Minibinder design against Acinetobacter baumannii GreA

The starting design is a 64-residue, three-helix minibinder that rests its first two helices and their connecting loop against a mostly helical face of the transcription elongation factor GreA from Acinetobacter baumannii.

Target sequence: MQRYPMTPEGKIALEKELQHLKTVERPRITQAIAEAREHGDLKENAEYHAAREQQGFCEGRIQDIEGKLGTAQVIAVKDLEQNGRVVFGVTVTIENLDTEERNTYKIVGDDEADFKINKISVNSPIALGLLGKKEGDEVKITTPQGEVEYEVVSVEYL

Starting design: QSAFERNLEGFARNSAAFILAKKEQMLKARYAEYEKSGKATKEDYEDLKKQFEEVERLKKKFLQ

A model of the two together, with the target as the first chain:
């Protein structure tokens, strides 16, 4: 059984999202379906068909979150050995060796990823190339635009 | 604004991302079905193209 890594904050956020789906979205969509059925021929009712499609998406997301919570491996950064290795939950600064641009990312679970706030999925190409490396290591990471070479400048436990 | 887009507004960002990925998967499967059957019309392909374009627009709107 594959474990699904997440931060403690990520687990709380997934549990909150699951509760919202079950208590708000699911009832809203179920009600929308019932109301649409009261208004005539279901085959030609655009609102009914849209609500049924949305019901499928909502239930799919609920099942997705339940599966992830059921196999969750919660990893708190405070429990990590601070040995300079890049592992799940660290904040890593890398330097592009061609452009000298530096970027800082926290390595998090898939559902916690948000590039706008410098959180990358542990399964992203960048994170996969960085996992297991240490401060000072140079890494070559394959992106859709080609291979890029980075240096691991620092690993922080924030 | 379509019913799909209105309903998408009720979801948190990560749920919207999940839904948009699933919609795109369905469109890709429909494209594969069109190719396998050989019976899809030019209008069918144009409609499918429009739906792919709408998904990309919604990704920019909801996931940026």
């Amino acid at each position: 059984m594959q474990r699904y890594p997440m931060t403690p904050e990520g687990k709380i956020a997934l549990e909150k999202e699951l509760q919202h789906l079950k208590t708000v979205e699911r009832p809203r969509i179920t009600q929308a379906i019932a109301e649409a059925r009261e208004h005539g021929d279901l085959k030609e009712n655009a609102e009914y068909h849209a609500a049924r499609e949305q019901q499928g998406f909502c239930e799919g997301r609920i099942q997705d979150i339940e599966g992830k919570l059921g196999t969750a491996q919660v990893i708190a950064v405070k429990d990590l050995e601070q040995n300079g290795r890049v592992v799940f939950g660290v904040t890593v600064t890398i330097e592009n060796l061609d452009t000298e641009e530096r970027n800082t990312y926290k390595i998090v679970g898939d559902d916690e990823a948000d590039f706008k706030i410098n959180k990358i999925s542990v399964n992203s190409p960048i994170a996969l190339g960085l996992l297991g490396k240490k401060e000072g290591d140079e890494v070559k990471i394959t992106t859709p635009q080609g291979e890029v070479e980075y240096e691991v400048v620092s690993v922080e436990y924030l | 604004q379509s019913a799909f887009e209105r309903n998408l507004e009720g979801f948190a960002r990560n749920s919207a991302a999940f839904i948009l990925a699933k919609k795109e998967q369905m469109l890709k499967a429909r494209y594969a079905e069109y190719e396998k059957s050989g019976k899809a019309t030019k209008e069918d392909y144009e409609d499918l193209k429009k739906q792919f374009e709408e998904v990309e627009r919604l990704k920019k709107k909801f996931l940026q």

Binder Phe4, Ile19, Lys22, Lys23 and Met26 gather around target Phe57, while binder Phe11 and Phe18 lie against the target's helices. Binder Asn14 hydrogen-bonds to the backbone of target Asp111, and binder Ser15 to target Glu17 and Arg61. All structures and outcomes here come from comparing computed models, not from measurement.

Each step edits the parent sequence, meaning the best binder so far.

Step 1. F11L+N14R is a large loss for predicted binding. In the parent sequence, Phe11 lies against target Leu21, Glu25 and Cys58, and Asn14 bonds to target Asp111. The variant cannot be placed reliably, so its contacts are unknown. Either the smaller leucine or the bulkier arginine could be responsible, and neither is kept.

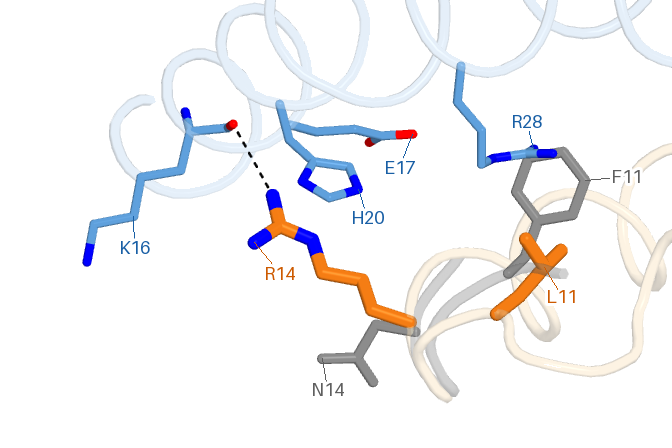
F11L+N14R with the old binder overlaid on the new pose, showing old side chains in gray, new ones in orange, and target Lys16, Glu17, His20 and Arg28 in blue. In every panel, a dashed line is a polar contact in that particular model; the discussion ignores those that don't recur across predictions.

Step 2. With F18Y, modelled binding holds about steady. Tyrosine covers target Gly60, Arg61 and Asp64 as phenylalanine does, and adds a hydrogen bond to the Gly60 backbone. Elsewhere, binder Arg13 gains a bond to target Ala113, while binder Asn7 loses its bond to target Arg28. The shared aromatic ring appears to do the useful work, and Phe18 stays.

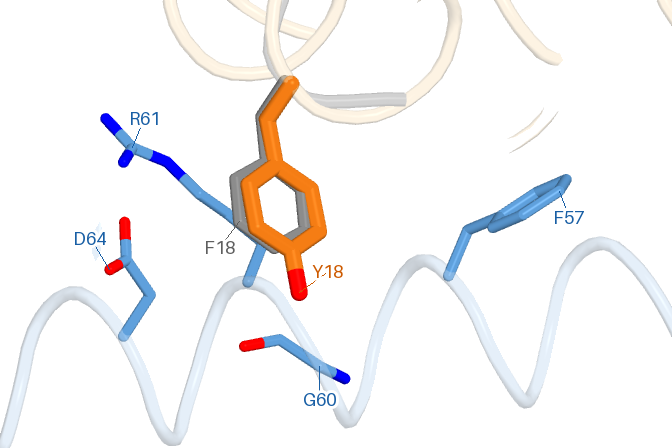
F18Y beside target Phe57, Gly60, Arg61 and Asp64.

Step 3. R57K counts as a winner for predicted binding. Binder position 57 is on helix 3, where neither side chain has a lasting contact with the target. Binder Lys23 settles against target Glu53 and binder Asn7 loses its bond to target Arg28, but these shifts do not clearly explain the gain. R57K enters the parent sequence.

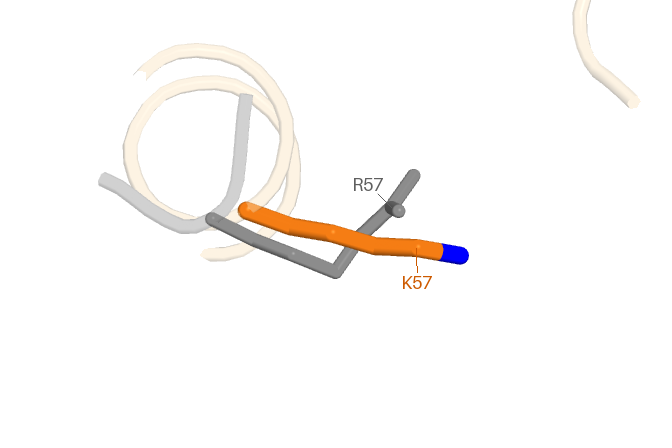
R57K on the binder, with no target residue near enough to draw.

Step 4. The A12V+A32E+D47N+K57R variant shows reduced binding in the model. In the binder's loop, Val12 leans on target Glu17, which alanine only grazes; the other edited positions stay off the interface. Binder Ser15 loses its hold on target Arg61, although binder Phe4 and Arg6 gain contacts. That loss or the reversal of step 3 may contribute, but the edits cannot be separated. All are dropped.

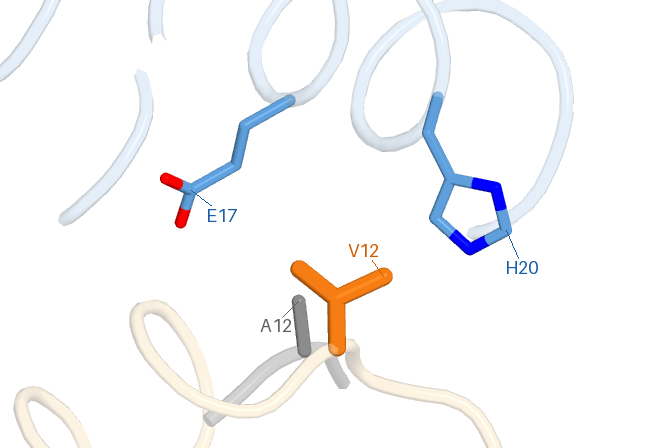
A12V beside target Glu17 and His20.

Step 5. R13Y+N14R is a large loss for computed binding. At the start of binder helix 2, Tyr13 removes a positive charge near target Lys116 but finds no stable contact. Arg14 keeps asparagine's contacts with target Asp111, while binder Ser15 again parts from target Arg61. A long cation at position 14 may disturb that target arginine, though this pair does not isolate the effect. The parent sequence stands.

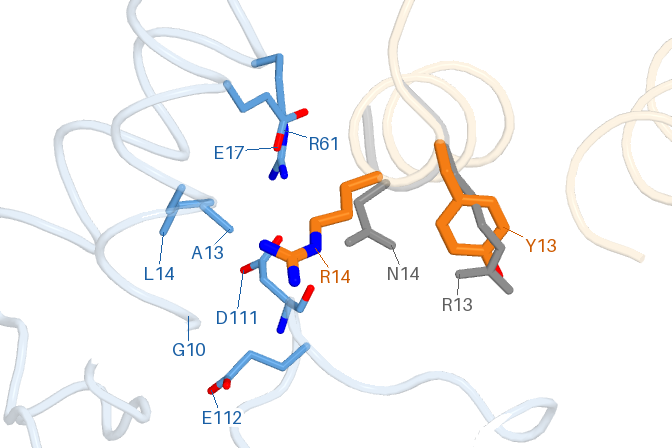
R13Y+N14R with target residues including Glu17, Arg61, Asp111 and Glu112.

Step 6. With S15D+F18W+K23Y+L63D, predicted binding drops sharply. No trustworthy pose emerges. Asp15 puts an acid where serine bonds to target Glu17, Trp18 enlarges the ring that lies over target Gly60, and Tyr23 gives up the salt bridge to target Glu53. Binder Leu63 has no regular contact to lose. Any of the interface edits could plausibly hurt, and the set is discarded.

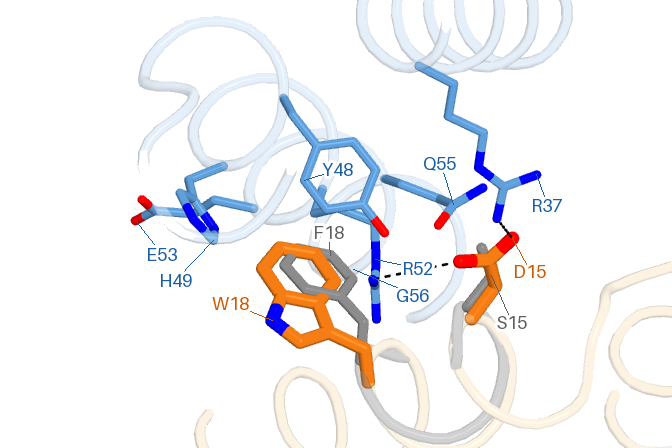
F18W and S15D with the old binder overlaid on the new pose, near target residues including Tyr48, His49, Arg52 and Glu53.

Step 7. N14D rates as a heavy loser for predicted binding. Binder Asn14 touches target Asp111 and bonds to its backbone, whereas the aspartate variant has no dependable placement. Aspartate is nearly the same size but lacks the amide's hydrogen-bond donor, and its charge is probably repelled by target Asp111 and Glu17. Asn14 stays.

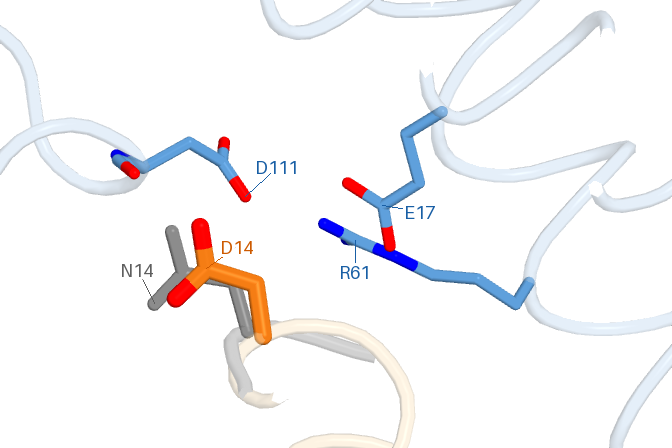
N14D with target Glu17, Arg61 and Asp111.

Step 8. The N7W+S15T variant shows greatly improved binding in the model. On binder helix 1, Asn7 only rests against target Gln54. Trp7 keeps that contact, reaches target Phe57 and hydrogen-bonds to target Glu25, a combination suited to a broad ring carrying an NH donor. Thr15 preserves serine's bonds to target Glu17 and Arg61 while shifting its packing toward Glu17, and binder Asn14 gains a bond to Arg61. Tryptophan makes the more visible change, but neither edit is tested alone. Both are carried forward.

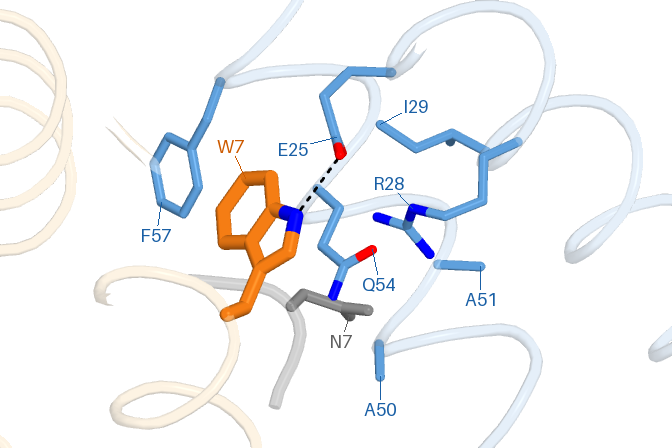
N7W among target residues including Glu25, Arg28, Ile29, Gln54 and Phe57.

Step 9. W7F+R13Y+N14Q+A32E is a loss for predicted binding. Phe7 touches target Ile29, Gln54 and Phe57 but cannot donate the hydrogen bond to Glu25. Tyr13 lies against target Asp114 and Lys116, giving up arginine's salt bridge to Asp114 and bond to Ala113. Gln14 bonds to the backbone of target Asp111 and Ala113 but no longer to Arg61, and binder Glu32 stays clear of the target. The lost polar contacts may outweigh the new ones, though no single edit can be blamed. None is kept.

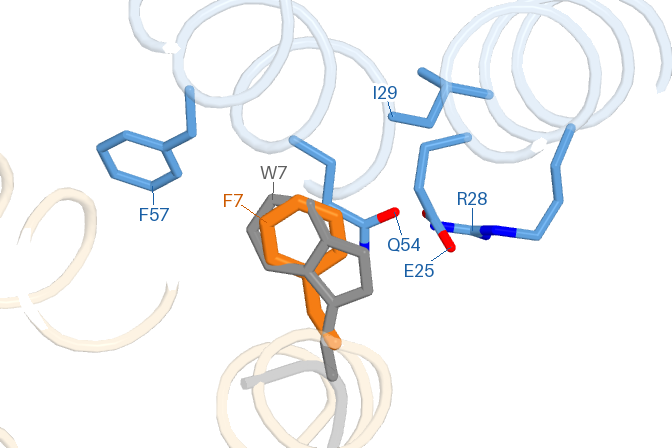
W7F with target Glu25, Arg28, Ile29, Gln54 and Phe57.

Step 10. With F18N, modelled binding falls steeply. Phenylalanine spreads over target Gly60, Arg61 and Asp64, while asparagine merely brushes the last two. Binder Arg13 and Asn14 also lose contacts. Glycine leaves an open patch on the target helix, which a flat ring probably covers far better than a short amide, consistent with the tolerance of tyrosine in step 2. Phe18 remains.

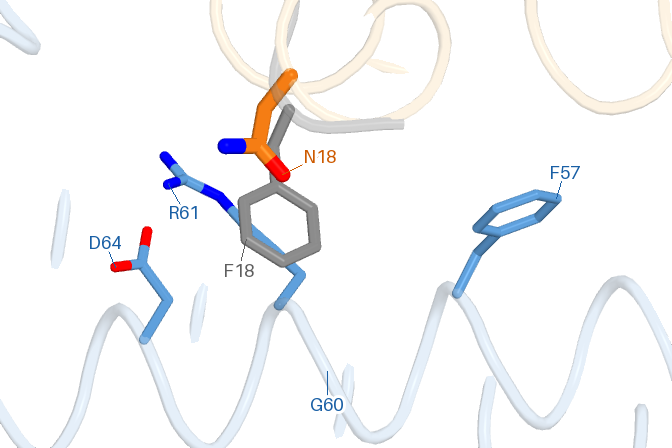
F18N beside target Phe57, Gly60, Arg61 and Asp64.

Step 11. R13I comes out roughly neutral for predicted binding. Arginine's salt bridge to target Asp114 and bond to the Ala113 backbone give way to a glancing contact with Asp114. Binder Asn14 also loses its bond to target Arg61, while the binder's loop gains contacts with target His20 and Glu17. The lost interactions are apparently either modest or compensated. The parent sequence keeps Arg13.

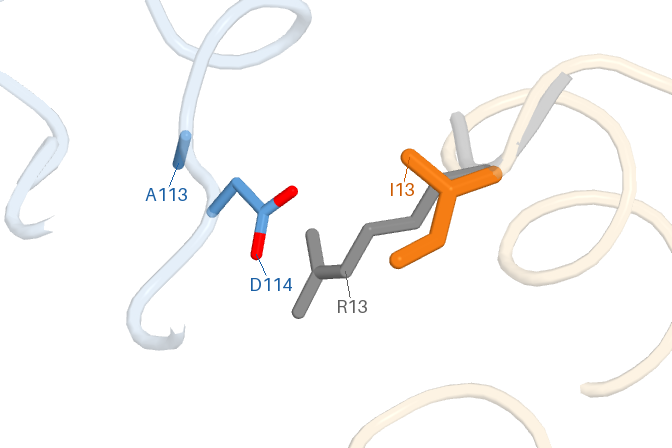
R13I beside target Ala113 and Asp114.

Step 12. The A12P+N14S+D47N+L58F variant shows slightly improved binding in the model. Pro12 sits more fully against target Glu17 than alanine does and may stiffen the binder's loop. Ser14 still bonds to target Arg61 and touches Asp111, though without the backbone bond. Binder Thr15 loses its packing against target Glu17, and the helix 3 edits make no persistent target contact. The small gain cannot be assigned to one edit, and all four are carried forward.

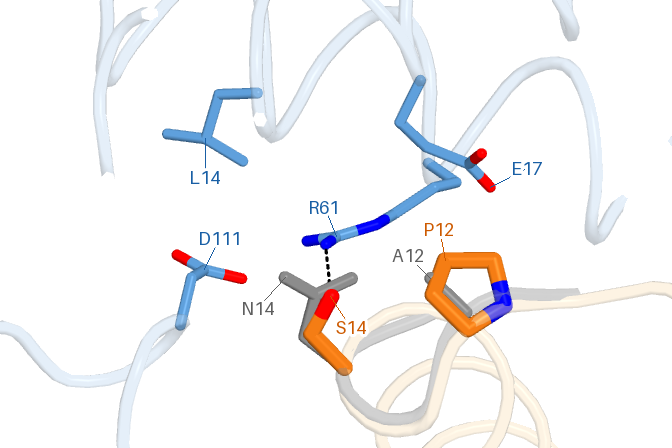
A12P and N14S with target Leu14, Glu17, Arg61 and Asp111.

Step 13. T15N is a large loss for computed binding. Threonine bridges target Glu17 and Arg61 with hydrogen bonds, whereas asparagine touches both but bonds only to Glu17. Binder Phe11, Pro12 and Ser14 also lose contacts with target Leu21, Glu17 and Arg61, respectively. Since serine forms the bridge too, the site seems to suit a compact hydroxyl, which can both donate and accept. Thr15 stays.

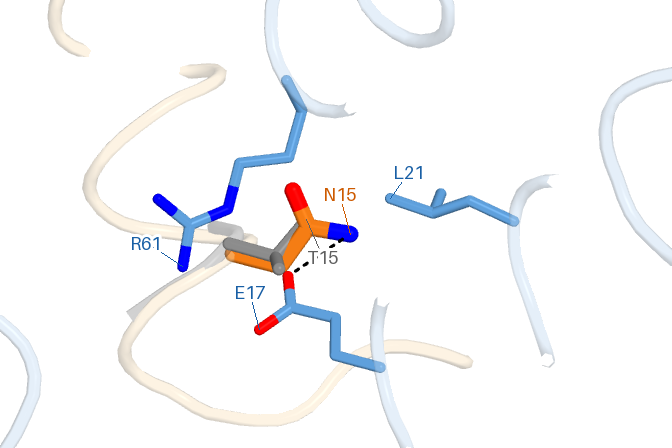
T15N with target Glu17, Leu21 and Arg61.

Step 14. With S14R, predicted binding drops. Arginine stays against target Asp111 and reaches the Asp110 backbone, but lacks serine's bond to Arg61. Binder Arg13 and Gln64 also lose hydrogen bonds to target Ala113 and Lys116. Step 11 sheds the Arg61 bond at no net cost, so bulk and positive charge beside that target arginine may matter more than the missing bond. Ser14 is retained.

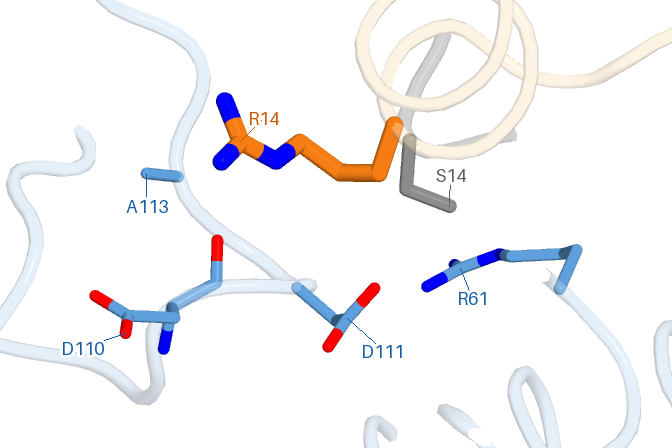
S14R with target Arg61, Asp110, Asp111 and Ala113.

The best design overall comes from step 12 and carries N7W+A12P+N14S+S15T+D47N+R57K+L58F. Its predicted binding is far better than that of the starting design, and its interface is modelled with confidence.

Final design: QSAFERWLEGFPRSTAAFILAKKEQMLKARYAEYEKSGKATKEDYENLKKQFEEVEKFKKKFLQ

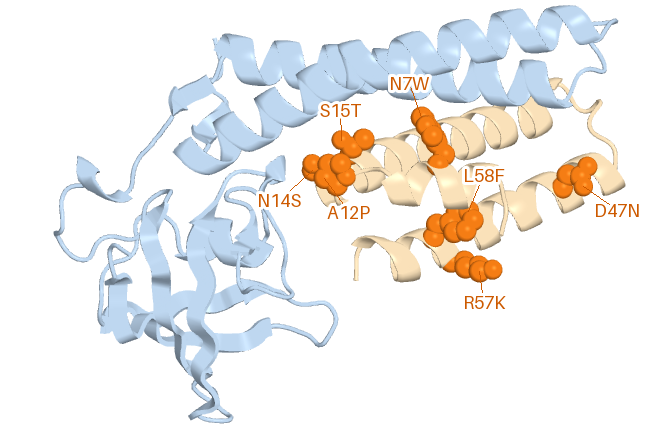
The final complex, with the target in pale blue, the binder in pale orange and side chains that differ from the start as orange spheres.

The predictions favor aromatic cover over GreA's helices. The largest gain pairs Thr15 with binder Trp7, which touches target Gln54 and Phe57 and bonds to Glu25. Binder position 18 suits phenylalanine or tyrosine over target Gly60. The best design also retains Phe11 against target Leu21, the cluster of Phe4, Ile19, Lys22, Lys23 and Met26 around target Phe57, and the salt bridge from Lys23 to target Glu53, although none of these is tested alone.

Near target Glu17, Arg61 and Asp111, the predictions favor small, neutral hydrogen-bonding side chains: serine or asparagine at binder position 14, and threonine or serine at 15. Position 13 tolerates isoleucine as well as arginine, and proline is accommodated at 12. The binder edits to avoid, by these predictions, are aspartate or arginine at 14, asparagine in place of the hydroxyl at 15, and a small polar replacement for the ring at 18.